A lone tryptophan stood out on the surface this binder faced, a mostly helical patch edged by a short strand and dotted with amides and basic side chains. The target was the putative mRNA interferase YoeB from Methylobacter sp., and the binder an 80-residue minibinder. Every structure and every effect on binding described here was predicted by computer, not measured.

The target sequence was: MISFEQQGWEDYLFWQQTDKTKIKRINQLIRDIQRDPFDGIGKPEALRHGLTGLWSRRIDDEHRLIYSVNDKKIIIAQCRYHYGD

The binder began as: MTLEELEELLELIQELIESGDMEEVRRRLGEALSEIPDSIQAEYFKMFFEFVEEVDDPDDMRTELQIMAEMAKHFIAASQ

Folding the sequences together gives this model.
Amino acid sequence: MISFEQQGWEDYLFWQQTDKTKIKRINQLIRDIQRDPFDGIGKPEALRHGLTGLWSRRIDDEHRLIYSVNDKKIIIAQCRYHYGD
Amino acid sequence: MTLEELEELLELIQELIESGDMEEVRRRLGEALSEIPDSIQAEYFKMFFEFVEEVDDPDDMRTELQIMAEMAKHFIAASQ
Repeated sequence: MISFEQQGWEDYLFWQQTDKTKIKRINQLIRDIQRDPFDGIGKPEALRHGLTGLWSRRIDDEHRLIYSVNDKKIIIAQCRYHYGD
Repeated sequence: MTLEELEELLELIQELIESGDMEEVRRRLGEALSEIPDSIQAEYFKMFFEFVEEVDDPDDMRTELQIMAEMAKHFIAASQ
């Protein structure tokens, strides 16, 4: 099950309007997260301190897919820029 | 449309994707999207529908449908 927080949804629509190759990469990452949330393509990393519960995978050098996994639900928090920028 | 009706339709569409009947997938998806009220959400689904028409890869199309399905469920639930 896939869900988006507001920022993640705005980022996803930005890519649909501007660069569909980013959408293809993001969808590839999402499929791999569904297969294994914590290991796979895009160099998955737990964001520091663990208190956030957030993970990162690389879209490209500039952009990251930020997500969490909660009870079989994948929540996309952001898919543009780096987290915290 | 109710949340249960949307869920049943999305399950049918996923079965059609697995069978390879992509023309029926596009037709059913367009019918479902036409029942969503005009709004920011409808603009989102129009852009998704245009993207799906350009995609020939079944795995990419399946992922896009899952994303659309989850967003539609959230919008319908929030409106209840």

Helices 3 and 4 of the binder formed the interface. Each trial made one mutation in the parent, meaning the best design up to that point.

Trial 1 made E70L in helix 4, and predicted affinity was lower. The glutamate had rested against target I2 in the strand. With leucine, the binder could not be placed reliably, so no new contacts were available to explain the loss.

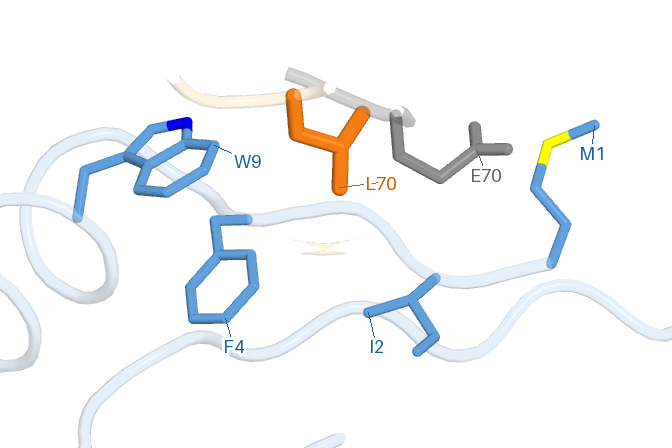
E70L near target M1, I2, F4 and W9, with the old side chain gray, the new one orange and target residues blue. Throughout, dashed lines are the polar contacts of just the one model drawn; a bond that most other predictions lack is treated as absent in the text.

Y44F, in helix 3, scored about level with the parent and was not kept. The tyrosine had leaned on target L13, whereas phenylalanine, lacking the hydroxyl, found no lasting partner. Binder M47 left target Q17 while binder F75 reached target W9, so losses and gains may have cancelled.

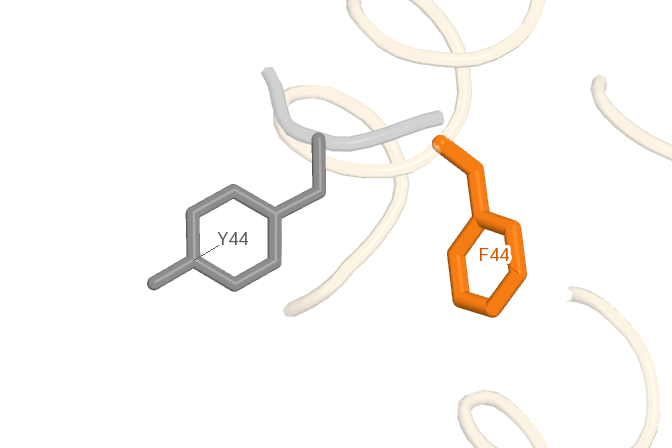
Y44F, with the old binder laid onto the new pose.

With M71K in helix 4, the design scored below the parent. Methionine had lain against the target's tryptophan, W9, and the lysine variant gave no trustworthy model of the complex. One plausible reason was the cost of burying a charge in a hydrophobic spot.

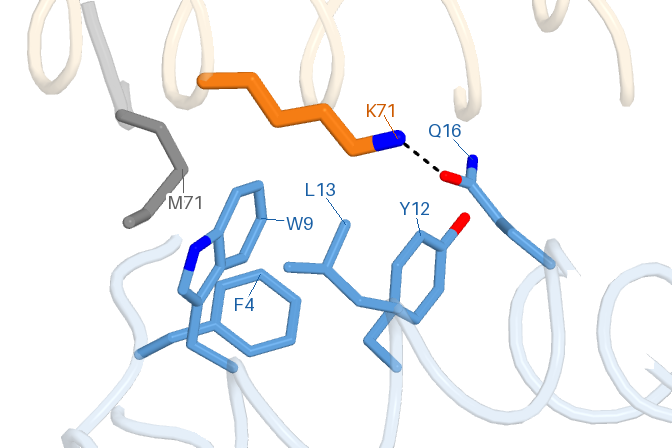
M71K beside target F4, W9, Y12, L13 and Q16.

Trial 4 shortened an acid in helix 4, E64D, and predicted affinity was far higher. Glutamate had hydrogen-bonded to target Y12 and N27; aspartate instead formed a salt bridge with target R31. Helix 3 adjusted too, bringing binder F48 against target N27 and binder Y44 against target Q16. The shorter chain probably held its charge where the arginine could use it. This design became the parent.

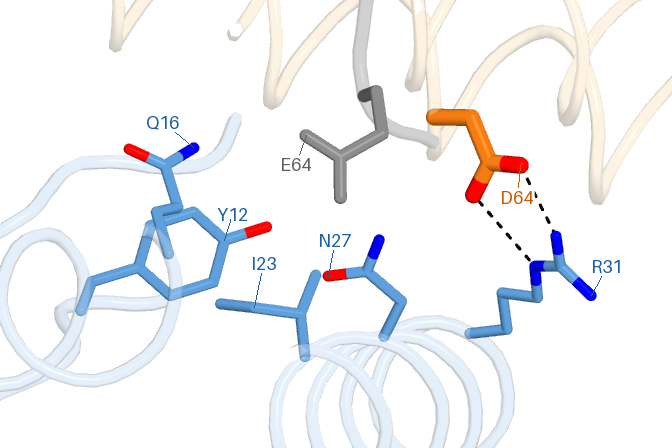
E64D among target Y12, Q16, I23, N27 and R31.

M71A scored below that new parent. Methionine by then touched both W9 and Y12 of the target, and alanine kept only W9. Together with the lysine result, this suggested that the two aromatic rings were best covered by a long, uncharged side chain.

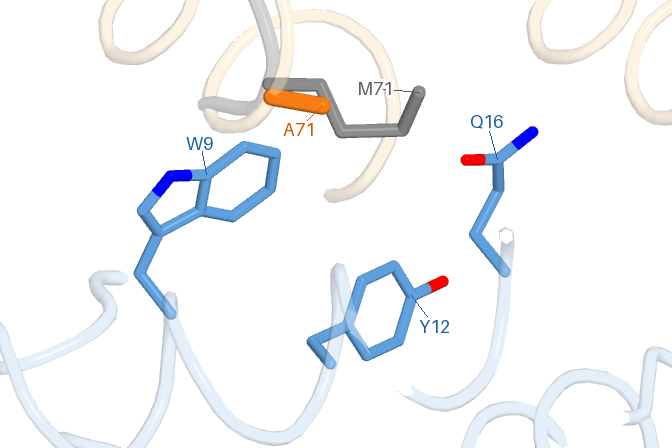
M71A with target W9, Y12 and Q16.

In trial 6, S34A in helix 2 gave higher predicted affinity and was carried forward. Neither residue made a persistent contact with the target, although binder F51 gained target N27 and binder Q66 gained target I2. Alanine favors helices and may have steadied the fold, but the contacts offered no direct explanation.

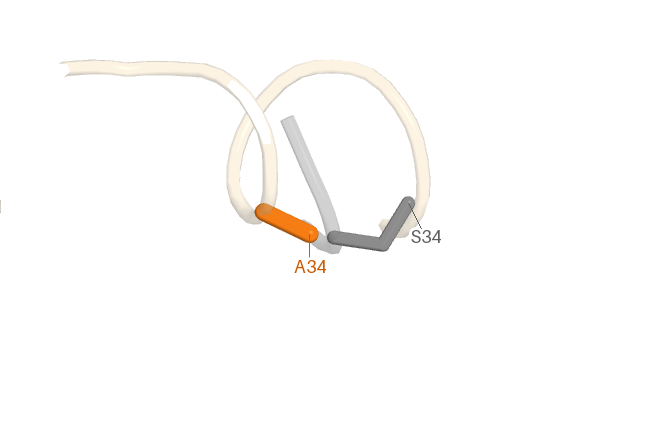
S34A, with no target residue close enough to draw.

Next came F48H in helix 3, which scored above the parent and replaced it. Phenylalanine had simply pressed against target N27. Histidine sat against target Y12 and hydrogen-bonded to target Q16 and N27. A smaller ring with polar nitrogens seemed better suited to those amides, since a phenyl ring offered them no conventional hydrogen bonds.

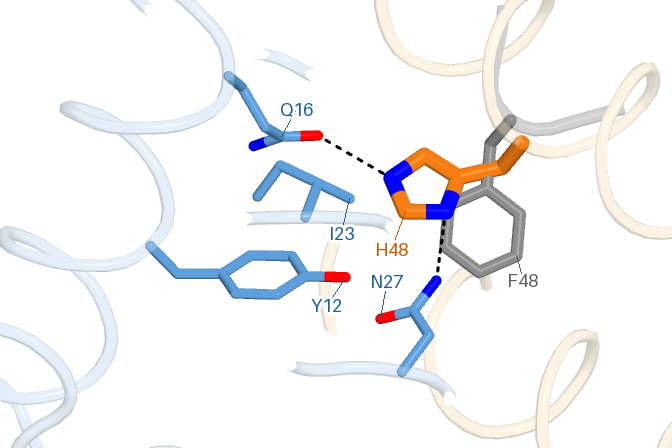
F48H among target Y12, Q16, I23 and N27.

Trial 8 reversed a charge in helix 3 with E54K, and predicted affinity came out lower. Glutamate had formed a salt bridge with target K24, while lysine held on to nothing. Placing a positive charge near the target's lysines was the likely penalty.

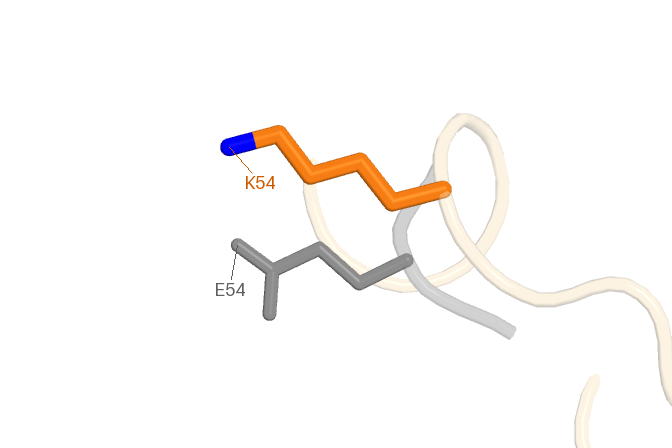
E54K, with the old binder superimposed on the new pose.

For Y44L, predicted affinity was higher, and the mutation joined the parent. Tyrosine had touched target L13, Q16 and Q17, with a hydrogen bond to Q17; leucine touched only Q16. Binder Q66 regained target I2, but binder H48 lost its hydrogen bond to target N27, and binder E54 its salt bridge to target K24. These thinner contacts did not account for the gain.

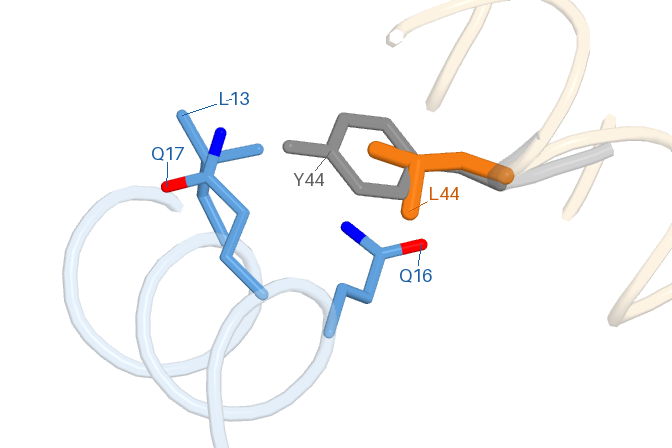
Y44L beside target L13, Q16 and Q17.

H48Q, in trial 10, left predicted affinity essentially unchanged, so histidine stayed. Glutamine still lay against target Y12, and exchanged the hydrogen bond to target Q16 for bonds to Y12 and N27. Apparently this polar patch could be satisfied in more than one way.

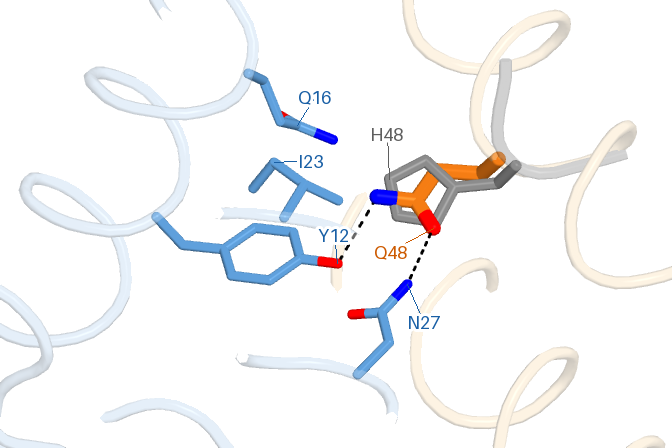
H48Q with target Y12, Q16, I23 and N27.

The mutation D64L scored below the parent. Leucine settled against target N27 and gave up the salt bridge to target R31. Binder D59 and D60 paired with that arginine instead, but D60 let go of target R35. The neighboring acids seemed unable to make up fully for the missing aspartate.

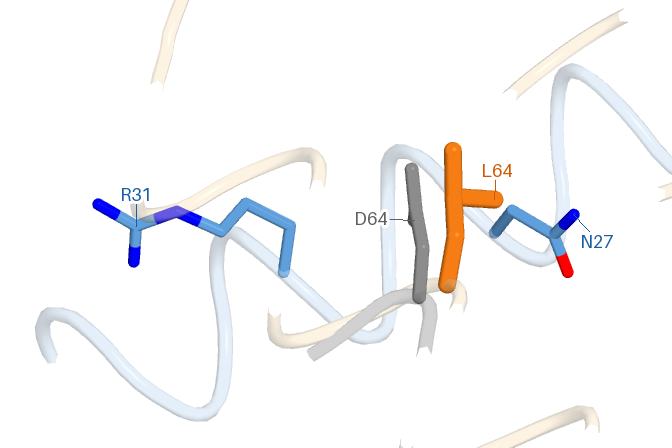
D64L near target N27 and R31.

Trial 12 made D60A, a turn earlier in helix 4, and predicted affinity was far lower. Aspartate had lain along target R31 and formed a salt bridge with target R35. Alanine engaged neither, which pointed to this charge pairing as an important anchor.

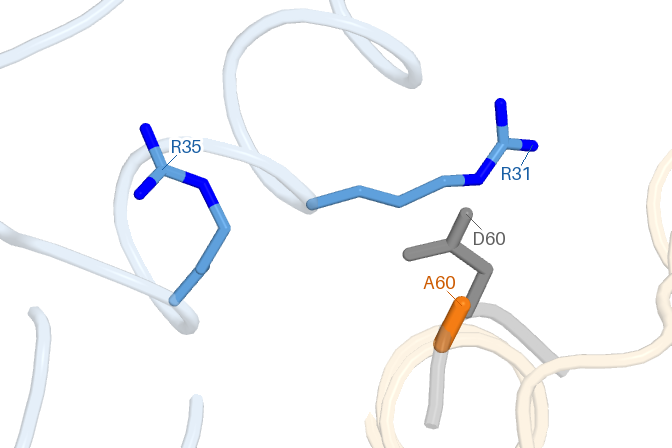
D60A near target R31 and R35.

E70W landed far below the parent. Glutamate had contacted target S3 and F4 and accepted a hydrogen bond from the backbone of F4. Tryptophan kept both neighbors and added target W9, but lost that bond, and binder H74 lost its own bond to the F4 backbone. Extra aromatic surface appeared to be a poor trade for hydrogen bonds along the strand.

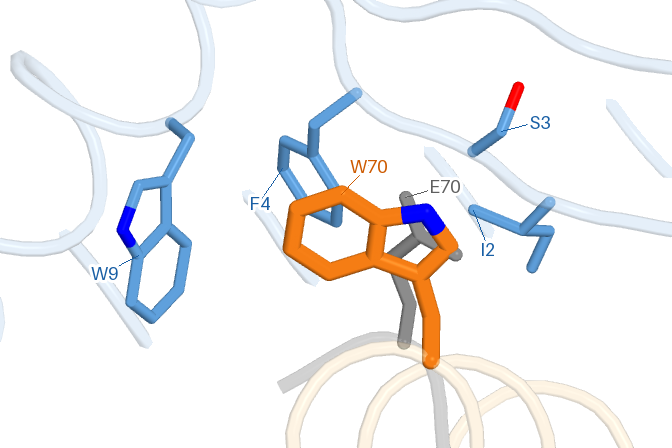
E70W beside target I2, S3, F4 and W9.

In trial 14, H48Y gave much lower predicted affinity. Where histidine had engaged target Y12 and Q16, tyrosine made no stable contact, and binder L44 and M47 both came away from Q16. Tyrosine could hydrogen-bond in principle, so its bulk was the likelier problem.

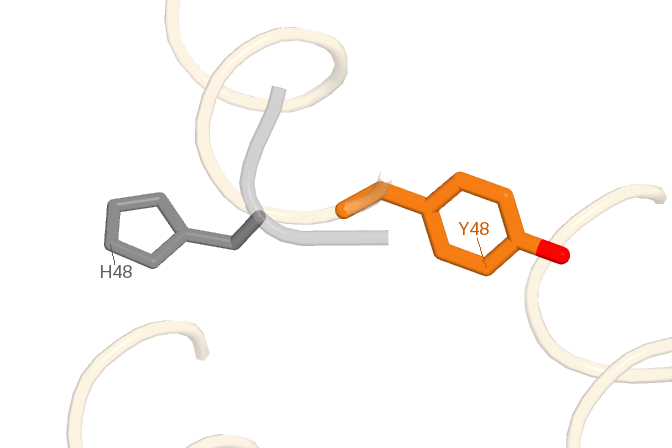
H48Y, with the old binder overlaid on the new pose.

With L44A, the design scored far below the parent. Leucine had sat against target Q16, which alanine only grazed. Given the earlier tyrosine and phenylalanine results, the position seemed to prefer a medium aliphatic side chain, long enough to reach but less bulky than a ring.

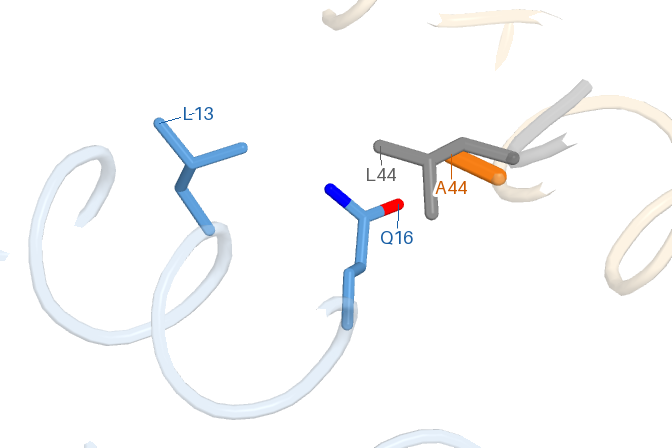
L44A with target L13 and Q16.

Trial 16 introduced D60W, and predicted affinity was much lower. The tryptophan merely brushed target R31, and the salt bridge to target R35 disappeared. Binder M47 also lost target Q16 and K20, suggesting that the disturbance spread to helix 3.

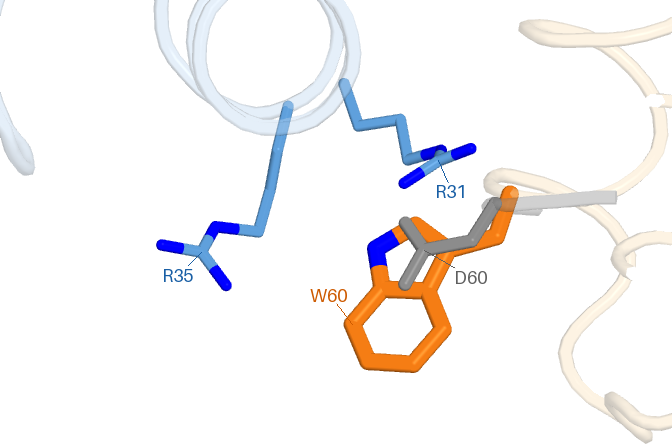
D60W beside target R31 and R35.

D64K put the design far below the parent. Aspartate had paired with target R31, and with lysine no dependable placement of the binder emerged. Repulsion from the arginine was a reasonable inference, consistent with the milder loss for neutral leucine.

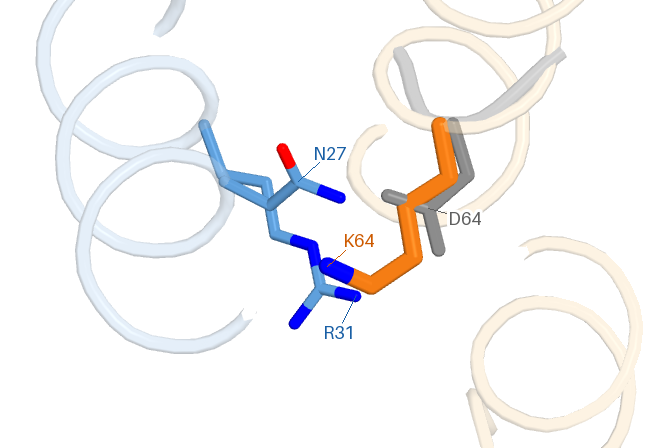
D64K near target N27 and R31, with the variant laid onto the earlier design's pose.

Trial 18, H48D, scored on a par with the parent and was not adopted. Aspartate gave up histidine's packing against target Y12, but hydrogen-bonded to target Y12, Q16 and N27. As with glutamine, a modestly sized polar group seemed sufficient, and additional hydrogen bonds brought no clear predicted benefit.

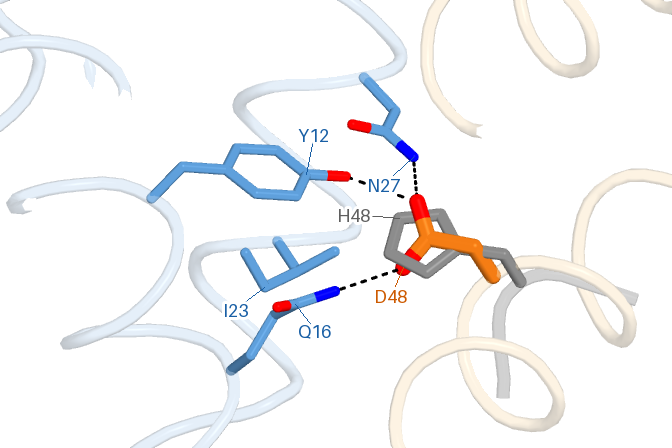
H48D among target Y12, Q16, I23 and N27.

With D60Y, predicted affinity was far lower. Tyrosine lay against both R31 and R35 of the target but could not form aspartate's salt bridge. Alanine, tyrosine and tryptophan differed widely in size and all fared badly here, so the missing negative charge was the simplest shared explanation.

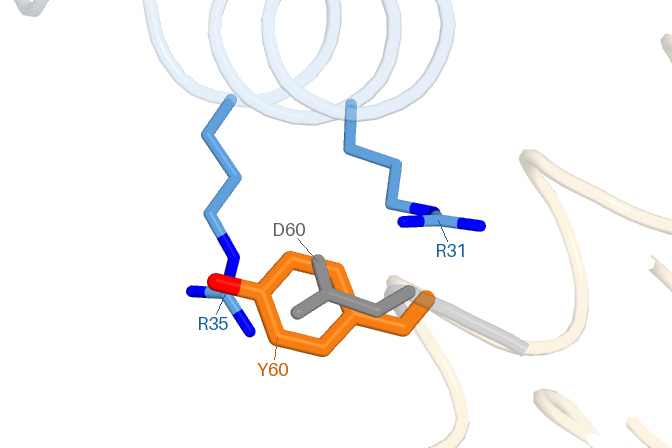
D60Y with target R31 and R35.

The best design overall was the one from trial 9, carrying S34A, Y44L, F48H and E64D. It scored far above the starting design, and its interface was modelled with confidence.

Its sequence was: MTLEELEELLELIQELIESGDMEEVRRRLGEALAEIPDSIQAELFKMHFEFVEEVDDPDDMRTDLQIMAEMAKHFIAASQ

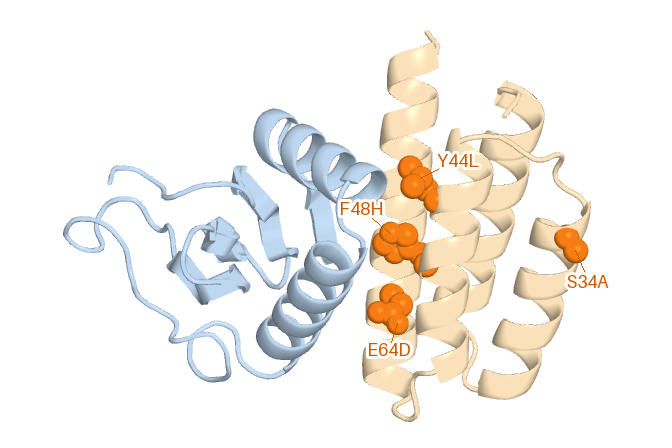
The whole final complex, with the target pale blue, the binder pale orange and side chains that differ from the start as orange spheres.

So what did this target want from a binder? Above all, the predictions favored acids facing its arginines: binder D60 paired with target R35, and binder D64 with target R31, where aspartate did far better than glutamate. Further along helix 4, they favored glutamate at 70, which joined binder H74 in hydrogen-bonding to the backbone of target F4, and a long hydrophobic methionine at 71 over target W9 and Y12. Binder F51, T63, I67 and F75 added packing, though no trial tested them.

On helix 3, the predictions favored leucine at 44 against target Q16, and a compact polar residue at 48, with histidine, glutamine and aspartate about equal. Away from the interface, alanine was preferred to serine at binder position 34. The changes they argued against were lysine at 54, 64 or 71, removing the acid at 60, 64 or 70, trimming 44 or 71 to alanine, and placing a large aromatic ring at 48, 60 or 70.